Interviewer: One target glutamate is met by three light-chain residues at once in the starting model. It sits on an acidic helical stretch of a DUF2750 domain-containing protein from Chitinophaga.

The target: MISEKEINALINQDANIRFEYTVKRIADFELVWVIEKAEKFILLGDNFGNYIFPIWPFKEFAEIFCVGEYADCRVSSIPLDEFLEVDIPHFREQGFKMSLFPLSTGKGGVVDIEMFLGVLGEELDKY

The starting antibody Fv, numbered sequentially along each chain: VH: QVQLQQPGAELVKPGASVKLSCKASGYISITSAIHWVKQRPGRGLEWIGRIILGFGRAKYNEKFKSKATLTVDKPSSTAYMQLSSLTSEDSAVYYCARFEFGPTISISYWGQGTTLTVSS VL: QAVVTQESALTTSPGETVTLTCRSSTGSERGRYYFNWVQEKPDHLFTGLIGGGTNRIPGVPARFSGSLIGDKAALTITGAQTEDEAIYFCALYYSSQWVFGGGTKLTVL

In silico complex, binder last:
Amino acid sequence: MISEKEINALINQDANIRFEYTVKRIADFELVWVIEKAEKFILLGDNFGNYIFPIWPFKEFAEIFCVGEYADCRVSSIPLDEFLEVDIPHFREQGFKMSLFPLSTGKGGVVDIEMFLGVLGEELDKY
Amino acid sequence: QVQLQQPGAELVKPGASVKLSCKASGYISITSAIHWVKQRPGRGLEWIGRIILGFGRAKYNEKFKSKATLTVDKPSSTAYMQLSSLTSEDSAVYYCARFEFGPTISISYWGQGTTLTVSS
Amino acid sequence: QAVVTQESALTTSPGETVTLTCRSSTGSERGRYYFNWVQEKPDHLFTGLIGGGTNRIPGVPARFSGSLIGDKAALTITGAQTEDEAIYFCALYYSSQWVFGGGTKLTVL
């Protein structure tokens, strides 16, 4: 369980720091946290027509995102290996981008799937 | 075009170990997985497990956890399955396959199988 | 663990429509739950036909179609041909693993 102090420290960090934190936690705990509505994954959009798949390192951070238009979303987890084998090929085929640890304020970095996979692979090799 | 190459046959003695190979060629992503399937006459097909090629990460059917060990040689895109403590129950055809997922298409490519005979 | 059940054998004639069925002992649950169909022809020749329950794999003849009804999957061959004589396996992806049915031997006379 993450303390309120750690939560507040992370949500106030820059997107790059939240990205690195997310990769490390996903590699360590081997879970990816996501949000759903009506048994469908929620995607974010940008002003260029891209669809963006958001993920979080812990349940609590995904719950913090679920306000406003996302207040009725459910938080769930995907085992890392299933995410890689099943979800990534789907996202690649659809041309989705990714965001790691986005905030409800709309602030968050957007990355290509291949960049995420590369950084995750480097982190996984440490173990 | 994806191809999976397997040796055709292996003959081994009870109690030994064997290492079966599956060389993947064609389009391969780092999240591509090689799955292993056992076929015995009258028993249908049994999923043994899979290994994600770019990460070397394996998942096993619980029934086979103590029998099979999956590894990969990443540079050659060659997956291996080692079967240990062989008995006559391990005599079967063993396939490797690529099961890929997508939003509209699930694709499966199969090797031609390796016939394993465990005999004294 | 899930059990996937198929007819052991079916017989049809050229030009006829035949439907093979596949049932899981577990219903659809939270998480991923997909049926696939695979054809085995003589000399261990396996060919994927249908993925995700309904999606025809590229290169598979249009006479093959997949459908889903609850915890059942169906493979329909509309206008069966003599070369369709084969064993057809249903595969279920569930709980991060695959479970195969026993296979249906289709005879085309």
């Amino acid at each position: 369980m993450i303390s309120e102090k750690e939560i507040n420290a992370l949500i106030n960090q820059d997107a790059n720091i939240r990205f690195e934190y997310t990769v490390k936690r996903i590699a360590d705990f081997e879970l990816v946290w996501v949000i759903e509505k009506a048994e469908k994954f929620i995607l974010l959009g940008d002003n260029f027509g891209n669809y963006i798949f958001p993920i979080w390192p812990f349940k609590e951070f995904a719950e913090i995102f679920c306000v406003g238009e996302y207040a009725d979303c459910r938080v769930s987890s995907i085992p890392l290996d299933e995410f890689l084998e099943v979800d990534i090929p789907h996202f690649r085929e659809q041309g989705f981008k990714m965001s790691l640890f986005p905030l409800s304020t709309g602030k968050g970095g957007v990355v290509d799937i291949e960049m995420f996979l590369g950084v995750l692979g480097e982190e996984l090799d440490k173990y | 075009q994806v191809q999976l190459q397997q040796p055709g046959a292996e003959l081994v003695k009870p109690g030994a170990s064997v290492k079966l190979s599956c060389k993947a060629s064609g389009y391969i992503s780092i999240t591509s997985a090689i799955h292993w399937v056992k076929q015995r006459p009258g028993r249908g097909l049994e999923w043994i497990g899979r290994i994600i090629l770019g990460f070397g990460r394996a998942k096993y059917n619980e029934k086979f956890k103590s029998k099979a060990t999956l590894t990969v040689d990443k540079p050659s895109s060659t997956a291996y399955m080692q079967l240990s403590s062989l008995t006559s129950e391990d005599s079967a055809v063993y396939y490797c396959a690529r099961f890929e997922f997508g939003p509209t298409i699930s694709i499966s490519y199969w090797g031609q199988g390796t016939t394993l005979t465990v005999s004294s | 663990q899930a059990v996937v059940t198929q007819e052991s054998a079916l017989t049809t004639s050229p030009g006829e429509t035949v439907t093979l069925t596949c049932r899981s002992s577990t219903g659809s649950e939270r998480g991923r739950y997909y049926f696939n169909w695979v054809q085995e022809k003589p000399d261990h020749l396996f060919t994927g036909l249908i993925g995700g329950g309904t999606n025809r794999i590229p290169g598979v003849p249009a006479r093959f179609s997949g459908s889903l009804i609850g915890d059942k999957a169906a493979l329909t061959i509309t206008g069966a041909q003599t070369e369709d004589e084969a064993i057809y396996f249903c595969a279920l992806y569930y709980s991060s693993q695959w479970v195969f049915g026993g296979g249906t031997k289709l005879t085309v006379l």

Designer: That is the target's Glu82, with Asp81, Glu85 and Asp87 close by. Every structure and change in binding we discuss is computed, not measured.

Interviewer: Does heavy-chain A33P/light-chain Y93W help or hurt?

Designer: It hurts badly, by prediction. In light-chain CDR3, Trp93 trades tyrosine's hydrogen bond to target Glu82 for packing against Glu82 and Val86. Heavy-chain Pro33 still touches target Glu85, but light-chain Arg32 loses its Glu82 salt bridge. Proline may strain heavy-chain CDR1, though neither edit is isolated.

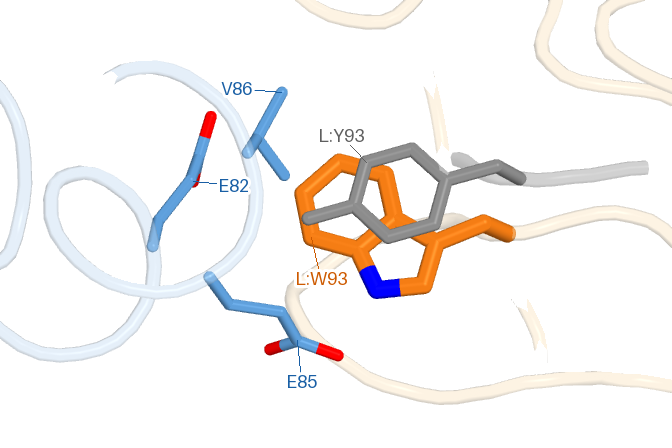
Light-chain Y93W, old side chain gray and new orange, with target Glu82, Glu85 and Val86 in blue. Only one of the repeated predictions is pictured each time, with dashes for its possible hydrogen bonds; the discussion ignores those that don't recur across predictions.

Interviewer: Could light-chain E29G/Y93W boost binding?

Designer: Yes, a gain is predicted, and this becomes the baseline. Trp93 again lies against target Glu82 and Val86, and light-chain Arg32 keeps its salt bridges. Position 29, in CDR1, has no lasting contact either way, but removing its negative charge plausibly eases repulsion from the acidic helix.

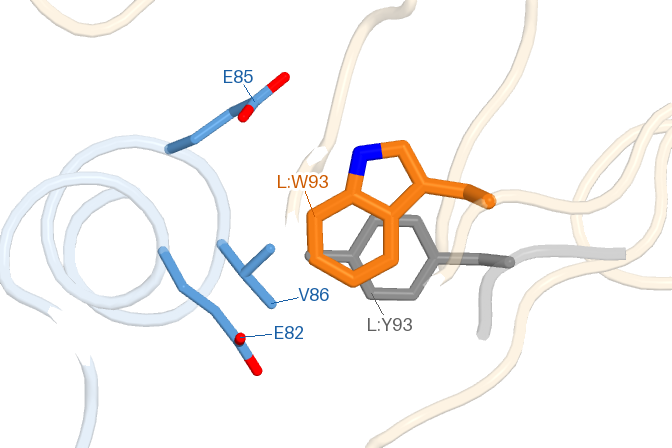
Light-chain Y93W with target Glu82, Glu85 and Val86.

Interviewer: I only have budget for improvements. Does light-chain Y34R/W93F qualify?

Designer: It doesn't; predicted binding drops sharply. Tyr34 in CDR1 and Trp93 both cover target Val86, whereas Arg34 finds no stable partner and the smaller Phe93 reaches only Glu82. Uncovering that hydrophobic valine is a likely cost.

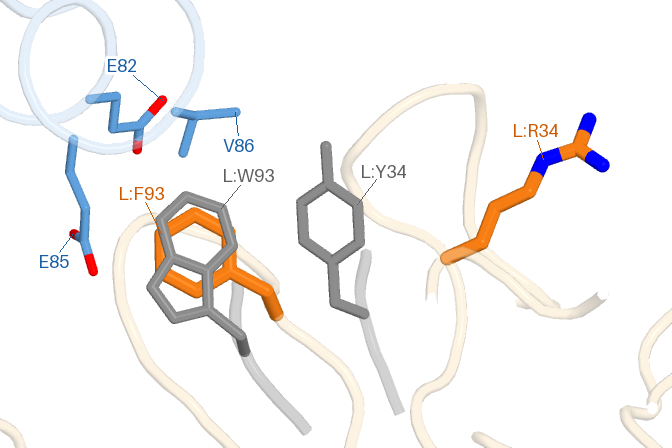
Light-chain Y34R/W93F with target Glu82, Glu85 and Val86.

Interviewer: Can heavy-chain R57Q/light-chain R32K out-bind the baseline?

Designer: No, it is predicted to fall far short, with no dependable bound structure. In the baseline, heavy-chain Arg57 in CDR2 bridges target Glu30 and Asp81, while light-chain Arg32 bridges Glu82 and Asp87. Glutamine lacks the charge, and lysine lacks arginine's broad hydrogen-bonding head.

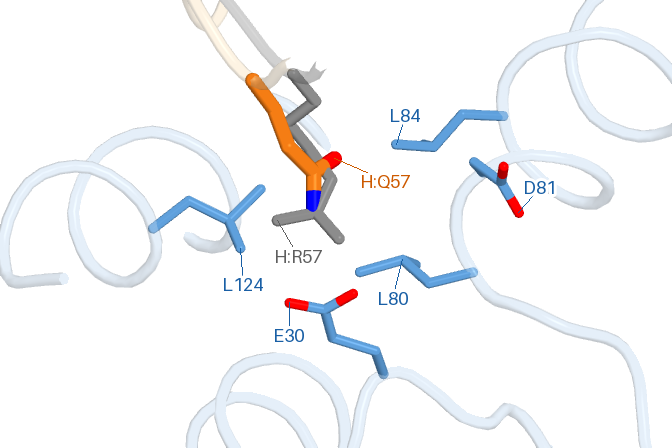
Heavy-chain R57Q with target Glu30, Leu80, Asp81, Leu84 and Leu124.

Interviewer: Does heavy-chain T31I/R50G help or hurt?

Designer: It is predicted to hurt greatly, and the model cannot place the binder reliably. Thr31 in CDR1 hydrogen-bonds to the target's Leu84 backbone and nestles against Leu84, Ile88 and Leu117. Isoleucine lacks that hydroxyl, and glycine cannot replace the salt bridge from Arg50 in CDR2 to target Asp81. Either could matter.

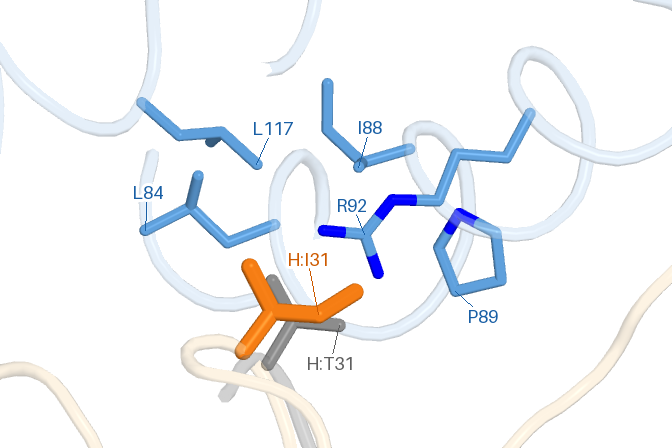
Heavy-chain T31I with target Leu84, Ile88, Pro89, Arg92 and Leu117.

Interviewer: Could light-chain R32K/Y34W strengthen binding?

Designer: No, it likely weakens it a great deal. Lys32 only grazes target Phe41, Ile78 and Glu82, forming neither of arginine's salt bridges, and Trp34 loses tyrosine's contact with Val86. Keeping the charge and an aromatic ring seems insufficient without the same geometry.

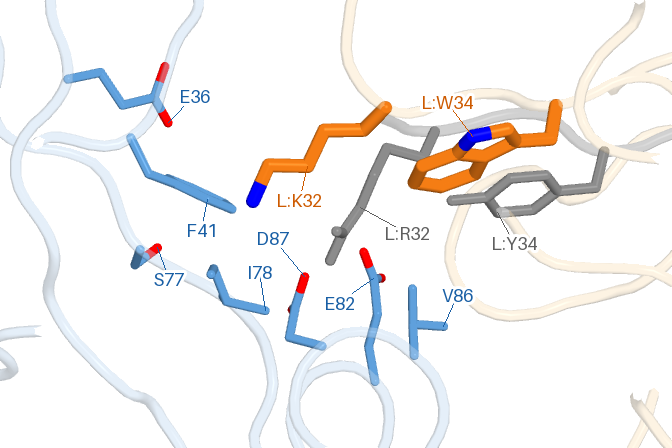
Light-chain R32K/Y34W with target Glu36, Phe41, Ser77, Ile78, Glu82, Val86 and Asp87.

Interviewer: Does heavy-chain T31S/R57K earn a place in my budget?

Designer: It doesn't; computed binding falls steeply. Ser31 keeps its hold on target Leu84 but, a methyl group short, loses Ile88 and Leu117. Lys57 pairs with target Glu30 alone, where arginine also reaches Asp81.

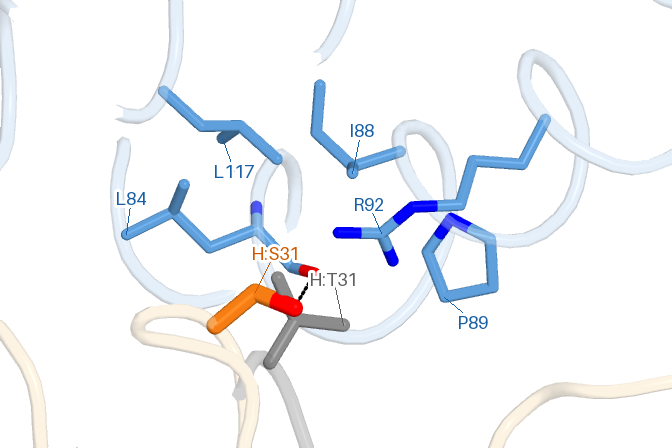
Heavy-chain T31S with target Leu84, Ile88, Pro89, Arg92 and Leu117.

Interviewer: Can heavy-chain I30A/A58T beat the baseline?

Designer: Yes, by prediction it can, and both edits carry forward. Ala30 in CDR1 gives up isoleucine's contact with target Leu117, position 58 in CDR2 has no steady contact before or after, and heavy-chain His35 loses a hydrogen bond to target Glu85. The contacts don't explain the gain.

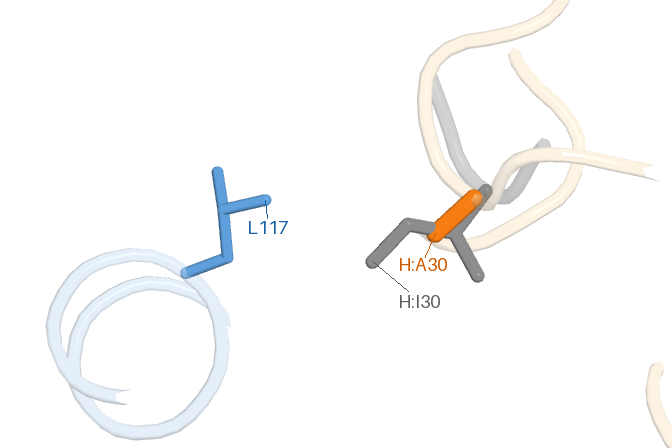
Heavy-chain I30A with target Leu117.

Interviewer: Is heavy-chain A33K/P103I a help or a hindrance?

Designer: A major hindrance, in a prediction that yields no trustworthy pose. Ala33 just brushes target Glu85, and Pro103 in CDR3 rests against Glu93. Lysine offers a complementary charge but may not fit, while removing proline may loosen the loop.

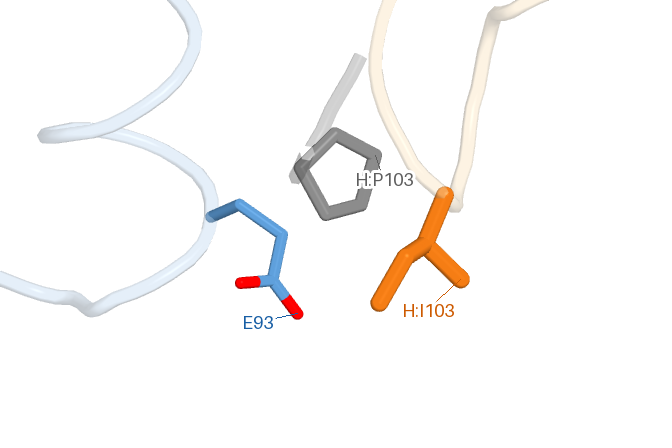
Heavy-chain P103I near target Glu93, with the variant laid onto the baseline's pose.

Interviewer: Could heavy-chain T31S/light-chain S96T boost binding?

Designer: No, it likely reduces it. Heavy-chain Ser31 keeps target Leu84 and Ile88 this time but again misses Leu117. In light-chain CDR3, Thr96 exchanges serine's hydrogen bond to target Glu85 for packing against Asp81 and Glu82, probably a poor trade among carboxylates, although heavy-chain His35 regains its Glu85 bond.

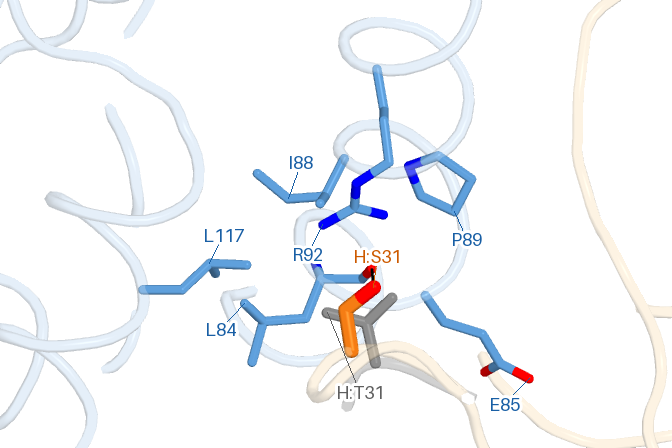
Heavy-chain T31S with target Leu84, Glu85, Ile88, Pro89, Arg92 and Leu117.

Interviewer: On my budget, does light-chain R32Y/S96Y qualify?

Designer: It doesn't; predicted binding goes far down, and the pose is uncertain. Neutral tyrosine cannot reproduce Arg32's salt bridges to target Glu82 and Asp87, and may be too bulky where Ser96 meets Glu85.

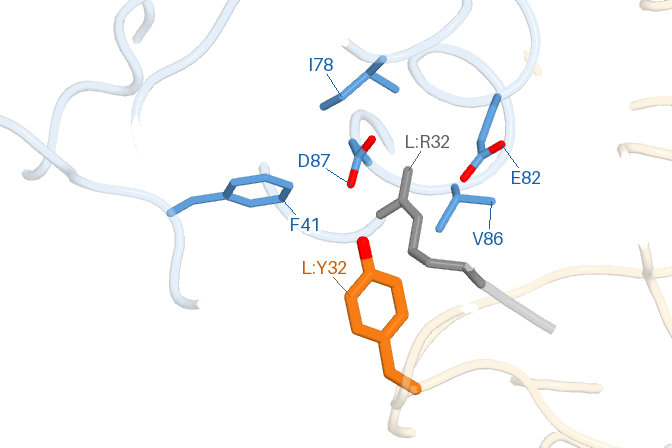
Light-chain R32Y laid onto the baseline's pose, with target Phe41, Ile78, Glu82, Val86 and Asp87.

Interviewer: Can heavy-chain P103L/light-chain G29E out-bind the baseline?

Designer: No, it falls short in the prediction. Heavy-chain Leu103 replaces proline's packing on target Glu93 with a backbone hydrogen bond, and touches His90 and Gln94. Light-chain Glu29 finds no steady partner. Its restored negative charge, or a looser heavy-chain loop, may outweigh the new contacts.

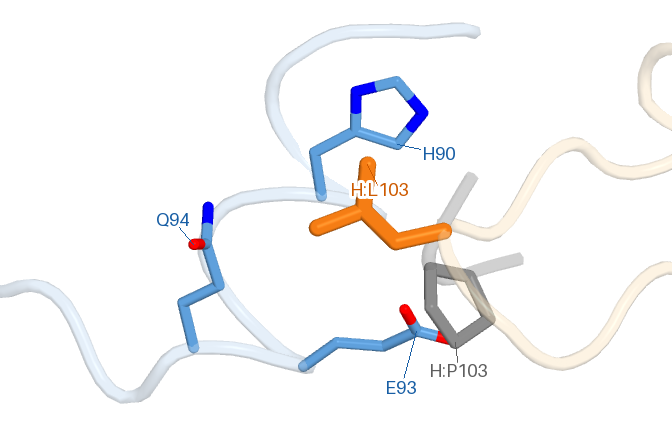
Heavy-chain P103L with target His90, Glu93 and Gln94.

Interviewer: Does heavy-chain F55V/light-chain R32I help or hurt?

Designer: It is expected to hurt severely, and no convincing complex emerges. Heavy-chain Phe55 in CDR2 spans the target's hydrophobic patch of Leu84, Leu117, Gly121 and Leu124, probably too wide for valine. Light-chain Ile32 also lacks the charge to pair with target Glu82 and Asp87.

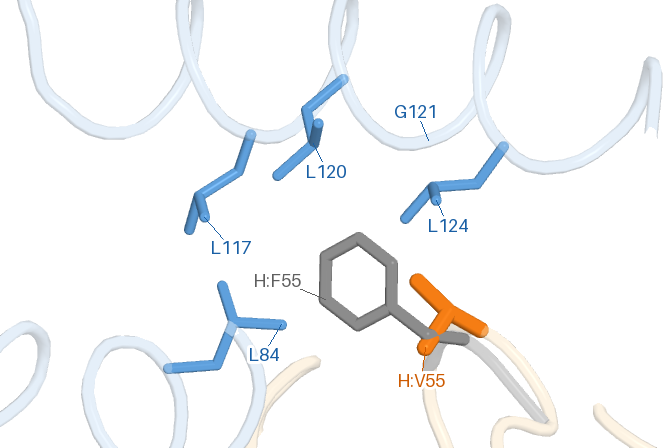
Heavy-chain F55V laid onto the baseline's pose, with target Leu84, Leu117, Leu120, Gly121 and Leu124.

Interviewer: Could light-chain G31P/W98L raise affinity?

Designer: Yes, it likely does, and it becomes the baseline. Neither position, in CDR1 and CDR3 respectively, holds the target before or after, so the effect looks indirect; proline may stiffen the loop beside light-chain Arg32. Heavy-chain Phe55, Lys74 and Thr104 gain contacts with target Leu120, Asp125 and His90, respectively. Meanwhile heavy-chain Thr31 loses its bond to the Leu84 backbone, and heavy-chain Phe101 and Pro103 leave target Val86 and Glu93.

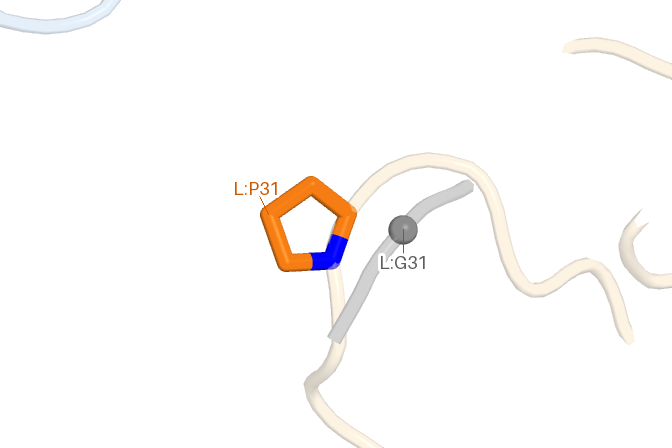
Light-chain G31P, with the earlier binder laid onto the new pose and no target residue near enough to draw.

Interviewer: Does heavy-chain R50S/light-chain R32L merit my budget?

Designer: It doesn't; predicted binding plunges, leaving no reliable pose. Heavy-chain Arg50 bridges target Asp81 and Glu85, and light-chain Arg32 bridges Glu82 and Asp87. Two neutral replacements presumably leave that acidic stretch poorly compensated.

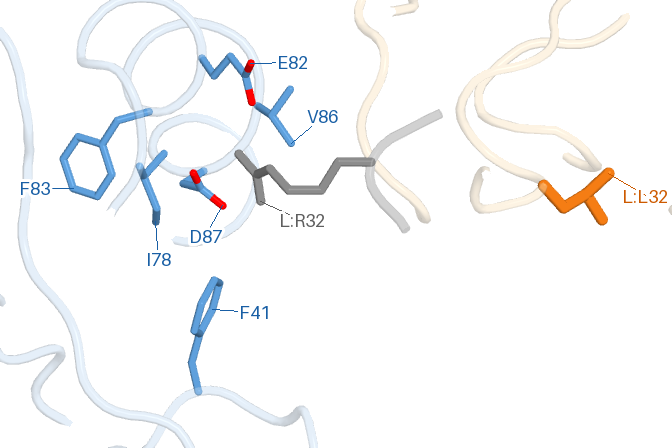
Light-chain R32L laid onto the baseline's pose, with target Phe41, Ile78, Glu82, Phe83, Val86 and Asp87.

Interviewer: Which design comes out best?

Designer: The one carrying heavy-chain I30A/A58T and light-chain E29G/G31P/Y93W/W98L. It is predicted to bind far better than the start, with a confidently modelled interface.

Its sequences: VH: QVQLQQPGAELVKPGASVKLSCKASGYISATSAIHWVKQRPGRGLEWIGRIILGFGRTKYNEKFKSKATLTVDKPSSTAYMQLSSLTSEDSAVYYCARFEFGPTISISYWGQGTTLTVSS VL: QAVVTQESALTTSPGETVTLTCRSSTGSGRPRYYFNWVQEKPDHLFTGLIGGGTNRIPGVPARFSGSLIGDKAALTITGAQTEDEAIYFCALWYSSQLVFGGGTKLTVL

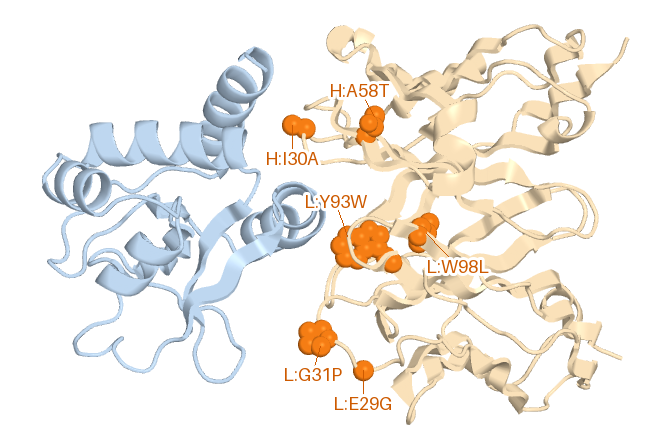
The final complex, target pale blue and binder pale orange, with side chains that differ from the start as orange spheres.

Interviewer: What does this target want from a binder?

Designer: The predictions favor arginines that each span two target acids: heavy-chain Arg50 for Asp81 and Glu85, heavy-chain Arg57 for Glu30 and Asp81, and light-chain Arg32 for Glu82 and Asp87. They favor aromatic cover, with heavy-chain Phe55 on the target's leucine patch and light-chain Tyr34 and Trp93 over Val86. Small hydroxyl-bearing residues complete the fit: heavy-chain Thr31 against target Leu84, Ile88, Leu117 and Arg92, and light-chain Ser96 at Glu85.

They argue against replacing those arginines, even with lysine, shrinking the aromatics, putting proline or lysine at heavy-chain 33, or keeping an acid at light-chain 29. Because the edits come in pairs, each of these preferences remains an inference.